The target is a bacterial lipoyl-binding domain-containing protein: MAAPSDRRYTRTHVWARRGDNGDVQVGLTHVPGTYLGEAVYVELPPLDAEVAIGEPVGLIESSSAVCEVVAPVSGIIVEINPAAEHSPETITADPYGEGWLLMVRPAAPAELDSLLTCEEYERLAG

The starting antibody Fv, numbered sequentially along its heavy (HC) and light (LC) chains: VH: QVQLLESGAELARPGASVKLSCKASGYTFKRYSIQWVRQRPGQGLEWIGAIILRFNFQRYSQKFKGKATLTADTSSSTASMQLSSLASEDSAVYYCARWSELNDYWGQGTSVTVSS VL: DIQMTQSPSSLSASLGGKVTITCKANQDIFEELAWYQHKPGKGPRLLIYYADDLKSGISSRFSGSGSGRDYSFSISNLEPEDAATYYCLQSLLMRLTFGGGTKLEIK

Backbone model:
């Protein structure tokens, strides 16, 4: 599965995409799903929580494995995907679409520009 | 500044249990996992397991399941590892470490000696 | 658990020289690999994370590369303080595996 070119990436397999209002949408890449399989549980920070780039802020769990979600940018959580609670399997089934996790209002918008491009990220997969 | 201070050296007999502690300071203890690692004399580093404090969850190397038990007390910012059914091969230096994406911090190591 | 095979187990080299150490995983680890230096009486010291990112404050004489299952670590312009044991560490899925270590002697 190819990483979309419309967003930036971290080495911890998180993508970040700037939305129309400057808030940053966050989700997992396709890589965690290759070893998690179907997600069955998700824990994310509450609305209005402050997060820092590099901070472990969430947990995705399957029947056999666990994956941390590491914040790709600093800011305030302004939205949580309802599917994380109601349909957590979507996170691994459609990671770049309906499986998004969080919206972050960035404290330092320039942080997004320091993340990997899709081409740089795809080199990690070899 | 982040510091991890490990408990003092332990001398134990075969079959006994010991509890090692790792007191953290200089950061928000619950936000980060604590890893445990050992080094037997003349051997390399071995990962034992981790306690993931934000989610109150433990992970163990297959080799150490049943040998090690990881706990933490957030009120004292202290992670602990209990080693049970000690044998001579458990004689080692044991480290705790705080691990994050960009940084790690290590305790000074605790020597455990198991003698017959 | 993921297996890491580190080579060589020991190595002797001259001041000013260059050495290369390798680690091979038994599955893809997606560059979730670190390189550590460990000296007697001290805790391990992180040199490189994510296969090729040099930790702040660490000399650029240290470098890493690799992807997939195959990773390399090099020290150029060897100095006496580089004598140590070096380990790779994979961290995929919050499970850690050290390589067997490479003892470097400077002659």
């Amino acid at each position: 599965m190819a990483a979309p070119s419309d967003r930036r990436y971290t080495r911890t397999h998180v993508w970040a995409r700037r939305g129309d209002n400057g808030d940053v949408q966050v989700g997992l890449t396709h890589v965690p799903g290759t070893y998690l399989g179907e997600a069955v549980y998700v824990e994310l920070p509450p609305l209005d929580a402050e997060v820092a780039i590099g901070e472990p802020v969430g947990l995705i769990e399957s029947s056999s494995a666990v994956c941390e979600v590491v914040a790709p940018v600093s800011g305030i959580i302004v939205e949580i995907n309802p599917a994380a609670e109601h349909s957590p399997e979507t996170i691994t089934a459609d990671p770049y679409g309906e499986g998004w996790l969080l919206m972050v209002r960035p404290a330092a918008p320039a942080e997004l520009d320091s993340l990997l491009t899709c081409e740089e990220y795809e080199r990690l997969a070899g | 500044q982040v510091q991890l201070l490990e408990s003092g050296a332990e001398l134990a007999r075969p079959g006994a249990s010991v509890k090692l502690s790792c007191k953290a300071s200089g950061y928000t203890f619950k936000r980060y996992s604590i890893q445990w690692v050992r080094q037997r004399p003349g051997q390399g580093l071995e990962w034992i397991g981790a306690i993931i404090l934000r989610f109150n969850f433990q992970r163990y190397s297959q080799k150490f399941k049943g040998k090690a038990t990881l706990t933490a007390d957030t009120s004292s910012s202290t992670a602990s590892m209990q080693l049970s059914s000690l044998a001579s091969e458990d004689s080692a230096v044991y480290y705790c470490a705080r691990w994050s994406e960009l940084n790690d911090y290590w305790g000074q190591g605790t020597s455990v000696t198991v003698s017959s | 658990d993921i297996q890491m095979t580190q080579s060589p187990s020991s190595l002797s080299a001259s001041l000013g020289g260059k050495v290369t150490i390798t680690c091979k995983a038994n599955q893809d680890i997606f560059e979730e690999l670190a390189w550590y230096q460990h000296k007697p009486g001290k805790g391990p010291r992180l040199l490189i994370y994510y296969a090729d990112d040099l930790k702040s404050g660490i000399s650029s004489r240290f470098s890493g590369s690799g992807s997939g299952r195959d990773y390399s670590f090099s020290i150029s312009n060897l100095e006496p303080e580089d004598a140590a044991t070096y380990y790779c560490l994979q961290s995929l899925l919050m499970r850690l595996t050290f390589g067997g270590g490479t003892k470097l002697e400077i002659k």

All structures and outcomes here are computed predictions, not measurements.

How does LC L93→M affect recognition of the target? L93, in CDR-L3, rests against target Y35.

Result: Predicted recognition improves, and this variant becomes the current lead. Methionine keeps Y35 and adds target A65, probably through its longer, flexible reach.

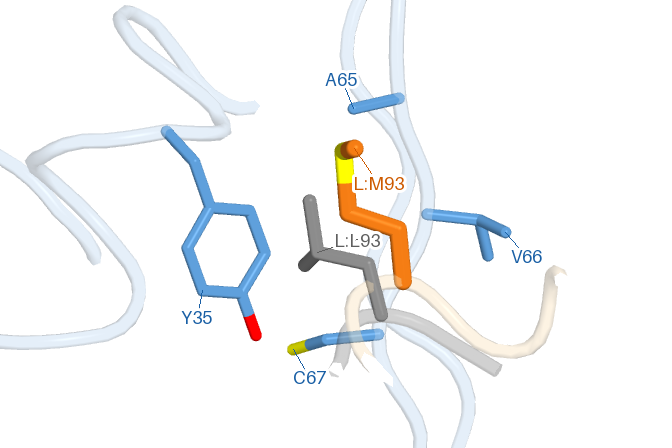
LC L93→M near target Y35 and A65, with the old side chain gray, the new one orange and target residues blue. Here and below, any dashes link polar atoms that lie close in one sampled model; the discussion ignores those that don't recur across predictions.

Is LC L92→F worth synthesizing for tighter binding? Neighbouring L92 also leans on target Y35.

Result: Likely yes. Predicted binding improves, and the mutation is carried forward. Phenylalanine touches both Y35 and target V31, suggesting that a broad ring covers this hydrophobic patch better.

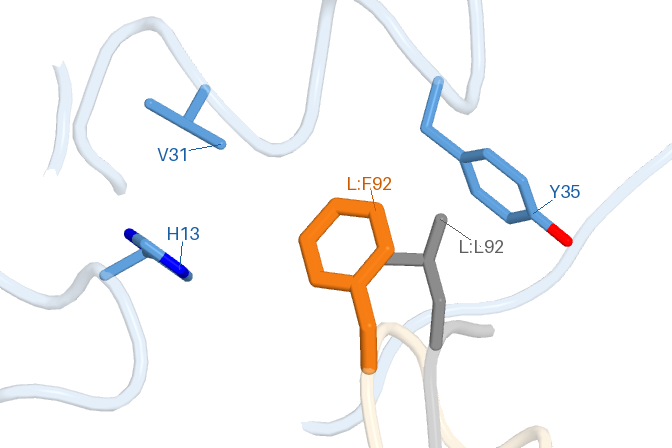
LC L92→F beside target V31 and Y35.

Is LC F30→N a gain, a loss or neutral? F30, in CDR-L1, contacts target H13, V31 and A125.

Result: A predicted loss. Asparagine only grazes target V31 and Y35, and seems too small and polar to replace the ring.

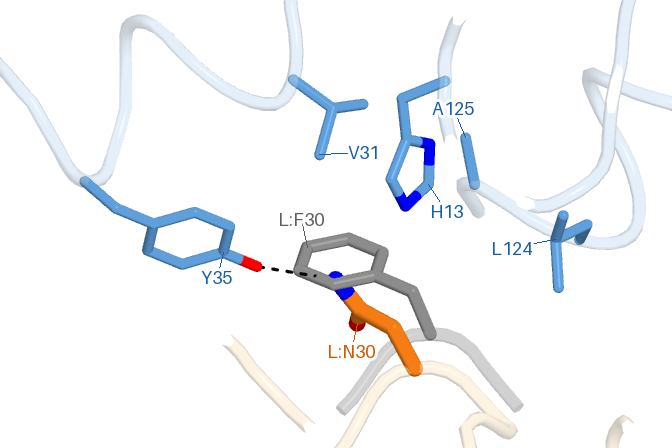
LC F30→N among target H13, V31, Y35 and A125.

Does HC I52→R leave affinity intact? I52, in CDR-H2, sits against target P56 and E68.

Result: No, predicted affinity drops sharply. The model cannot place the binder with confidence, so any explanation is tentative. A long, charged side chain may not fit here, even beside a glutamate.

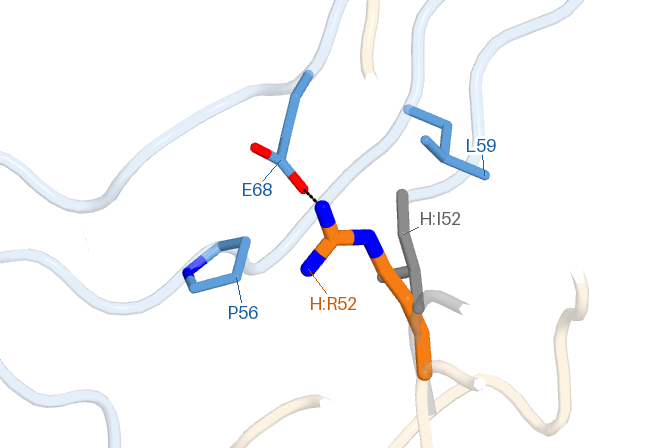
HC I52→R with target P56, L59 and E68.

Does HC F57→E tighten or loosen the modelled complex? F57, also in CDR-H2, lies on target L59 and V66.

Result: It loosens the modelled complex. Glutamate keeps L59, loses V66 and lands near target E43 and E61. Lost packing and charge repulsion probably both contribute.

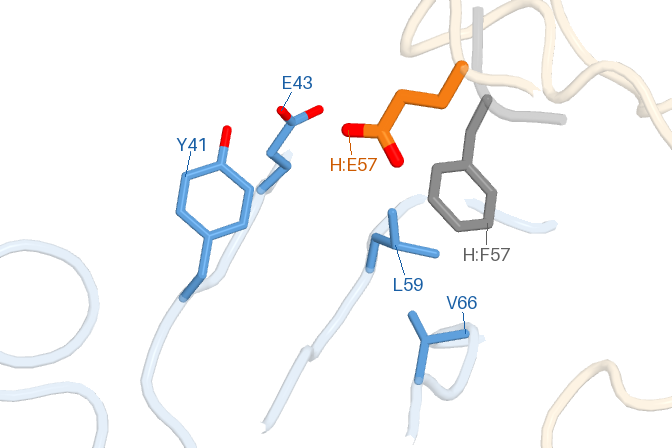
HC F57→E near target E43, L59 and V66.

Is the effect of LC Y50→D on affinity positive, negative or null? Y50, in CDR-L2, packs against target R11.

Result: Negative, by prediction. Aspartate still touches R11 and adds a salt bridge and a backbone hydrogen bond. These apparently cannot replace the ring, perhaps because charged groups must shed water to pair.

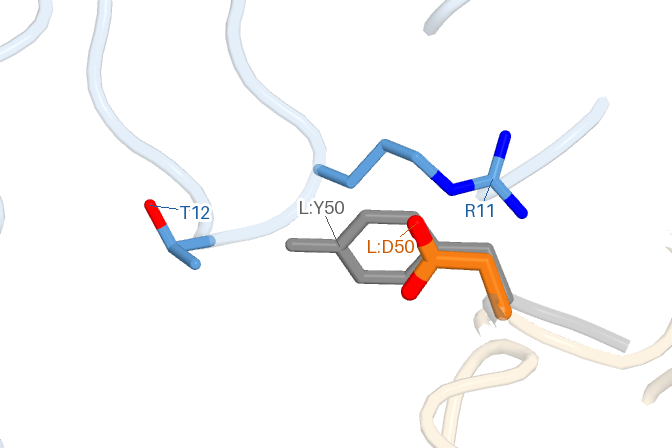
LC Y50→D beside target R11 and T12.

What does LC M93→S do to recognition? In the current lead, M93 reaches target P32, Y35, L36 and C67.

Result: Predicted recognition suffers badly. Serine makes no lasting target contact, so the position appears to need nonpolar bulk.

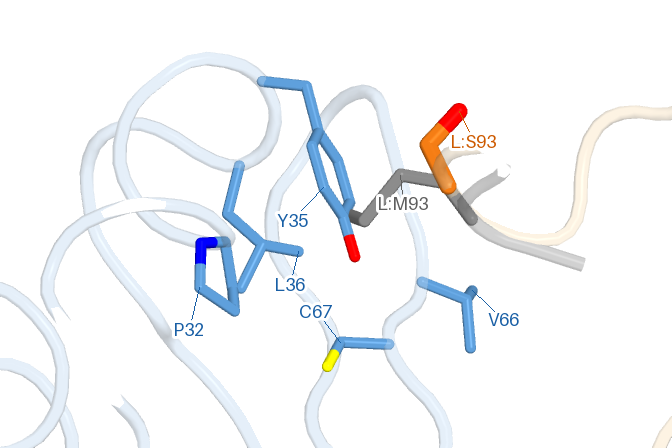
LC M93→S with target P32, Y35, L36 and C67.

Is HC R54→K worth making for tighter binding? R54, in CDR-H2, forms a salt bridge with target E55 and hydrogen-bonds to the backbone of target P56.

Result: Probably not, as predicted binding looks unchanged. Lysine loses the hydrogen bond but keeps the salt bridge, which may suffice in this pose. The current lead retains arginine.

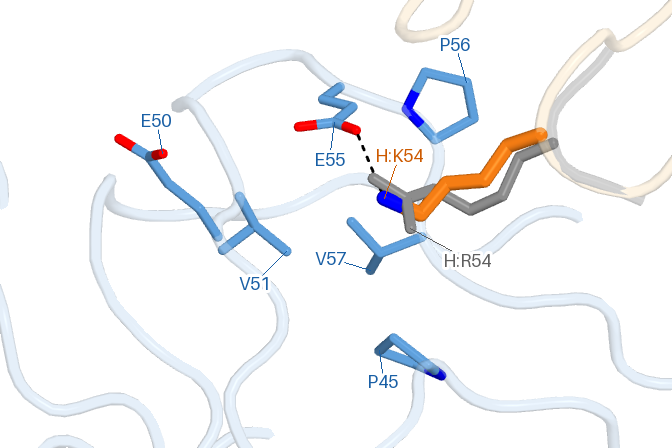
HC R54→K near target E55 and P56.

Does LC E32→M count as a gain, a loss or neutral? E32, in CDR-L1, hydrogen-bonds to target H13.

Result: Neutral in the model, and not kept. Methionine trades that bond for packing on target T12, apparently an even exchange.

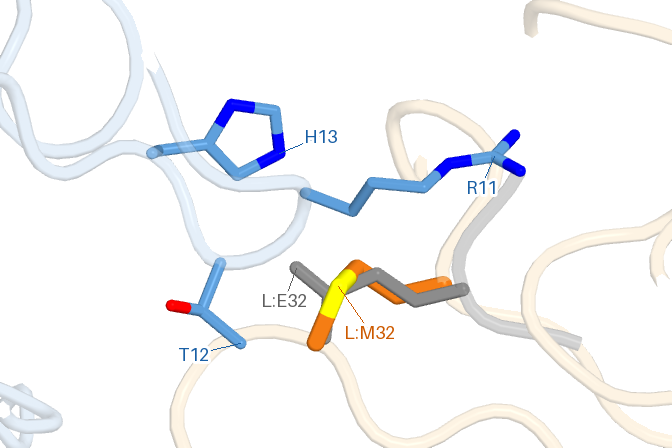
LC E32→M beside target T12 and H13.

Does LC E32→L leave affinity intact? It replaces the same glutamate, bonded to target H13.

Result: No, predicted affinity rises greatly, making this the current lead. Leucine packs against both R11 and T12 of the target. Since methionine made little difference, branched shape probably matters beyond removing the charge. Heavy-chain contacts also rearrange and may contribute: HC R31 and R54 give up their salt bridges to target E55 and engage target E50.

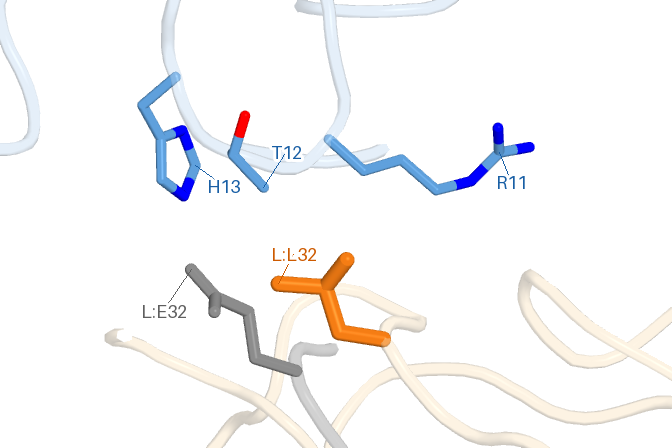
LC E32→L beside target R11, T12 and H13.

In this new lead, does HC R54→K tighten or loosen the modelled complex? R54 now hydrogen-bonds to the backbone of target E50.

Result: It loosens the modelled complex considerably. The pose shifts, lysine engages target E55, P56 and V57, and HC R31 leaves E50. This arrangement seems to rely on arginine's hydrogen bonding, so a mutation that is harmless in one background can be costly in another.

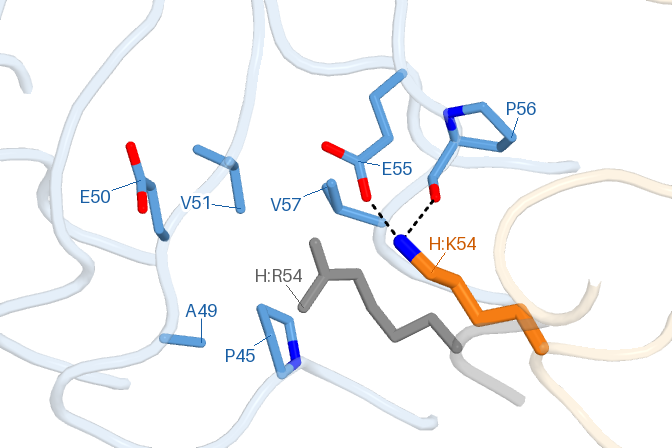
HC R54→K among target E50, E55, P56 and V57.

Is the effect of HC F57→K positive, negative or null? F57 still covers target L59 and V66.

Result: Strongly negative for predicted affinity. Lysine keeps only L59, and the pose shifts. With both charges faring poorly, the hydrophobic ring is probably what counts.

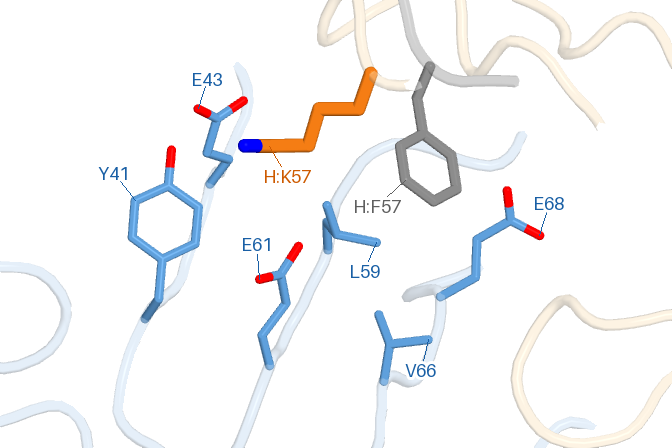
HC F57→K near target E43, L59 and V66.

How does HC I34→M affect recognition? I34, in CDR-H1, has no stable contact with the target.

Result: Predicted recognition suffers. Methionine makes no stable contact either, while HC L102 loses target I53. The effect may be indirect, but the contacts leave it unexplained.

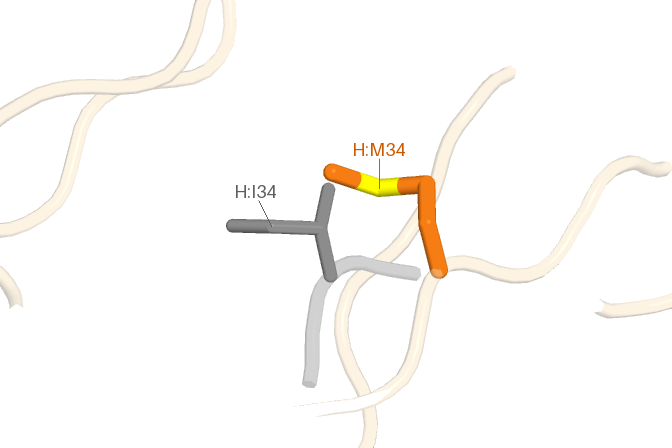
HC I34→M, with no target residue close enough to be drawn.

Is HC S100→K worth synthesizing for tighter binding? S100, in CDR-H3, just brushes target G54 and E55.

Result: No, it is predicted to bind worse. Lysine only skims target I53 and finds no salt bridge, while HC S33 loses its backbone hydrogen bond to E55. The extra length may disturb neighbouring loops.

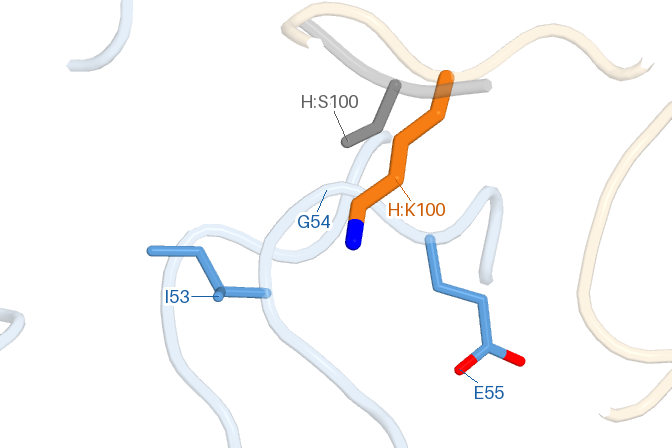
HC S100→K near target I53, G54 and E55.

Would you label LC F30→H a gain, a loss or neutral? F30 now contacts target H13, L124 and A125.

Result: A large predicted loss. Histidine touches target H13 and V31 and makes a backbone hydrogen bond with H13, but abandons the helical L124 and A125. As with asparagine, a polar group seems a poor substitute for phenylalanine.

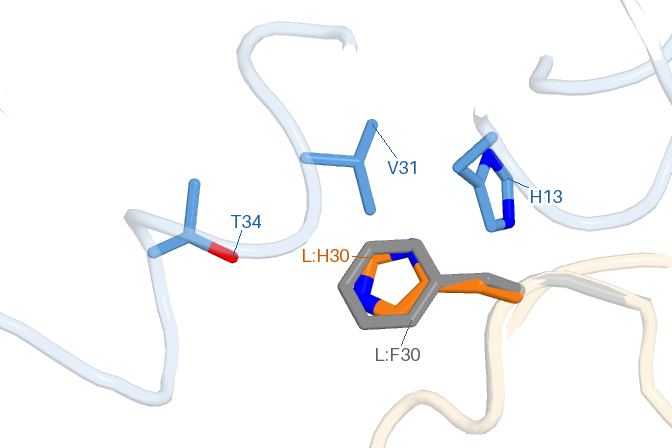
LC F30→H near target H13, V31 and T34, with the old binder laid onto the new pose.

Does HC Y32→N leave affinity intact? Y32, in CDR-H1, rests on target A52 and E55.

Result: Yes, predicted affinity is about the same, and the current lead stands. Asparagine makes only glancing contact with target E55 and P56. HC R31 and R54 regain their E55 salt bridges, possibly offsetting contacts lost here and at HC S33 and R59.

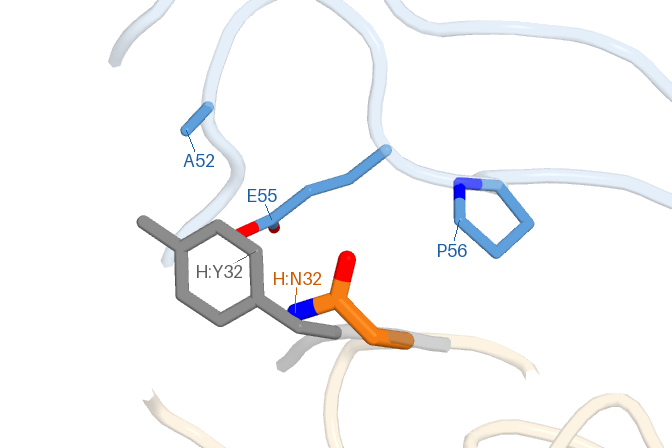
HC Y32→N beside target A52, E55 and P56.

Does HC S33→W tighten or loosen the modelled complex? S33, in CDR-H1, hydrogen-bonds to target E55, with both side-chain and backbone bonding.

Result: It loosens the modelled complex. Tryptophan bonds to target E68 instead and the pose shifts, probably because the large ring cannot fit where serine did.

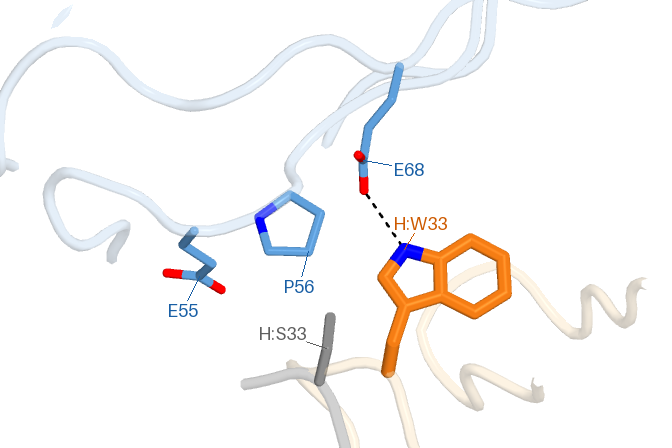
HC S33→W with target E55, P56 and E68.

The best design overall carries LC E32→L/L92→F/L93→M. It has a confidently modelled interface and is predicted to bind far better than the starting antibody: VH: QVQLLESGAELARPGASVKLSCKASGYTFKRYSIQWVRQRPGQGLEWIGAIILRFNFQRYSQKFKGKATLTADTSSSTASMQLSSLASEDSAVYYCARWSELNDYWGQGTSVTVSS VL: DIQMTQSPSSLSASLGGKVTITCKANQDIFELLAWYQHKPGKGPRLLIYYADDLKSGISSRFSGSGSGRDYSFSISNLEPEDAATYYCLQSFMMRLTFGGGTKLEIK

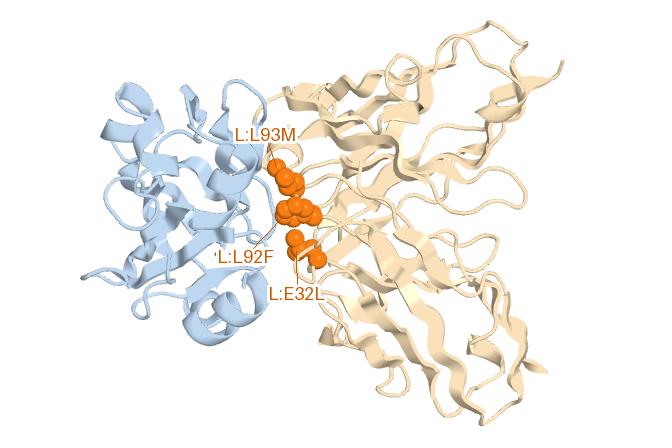
The final complex, with the target pale blue, the binder pale orange and side chains that differ from the start as orange spheres.

On the light chain, the predictions favor nonpolar packing: leucine at LC 32 against target R11 and T12, tyrosine at LC 50 against R11, and phenylalanines at LC 30 against H13, L124 and A125 and at LC 92 against Y35. They also favor methionine at LC 93, although it is not among the final model's main contacts.

On the heavy chain, they favor isoleucine at HC 52 against target P56 and E68, phenylalanine at HC 57 against L59 and V66, a small hydrogen-bonding residue at HC 33 for E55, and arginine at HC 54 for the E50 backbone. HC 32 tolerates asparagine. HC F55 and LC M94 add packing, and HC R31, HC R59 and LC E31 form salt bridges with target E50, E68 and R11 respectively, but none of these five was varied.

The predictions argue against enlarging HC S33 or S100, against methionine at HC 34, and above all against replacing the key hydrophobic side chains with polar or charged ones, even where an opposite charge lies nearby on the target.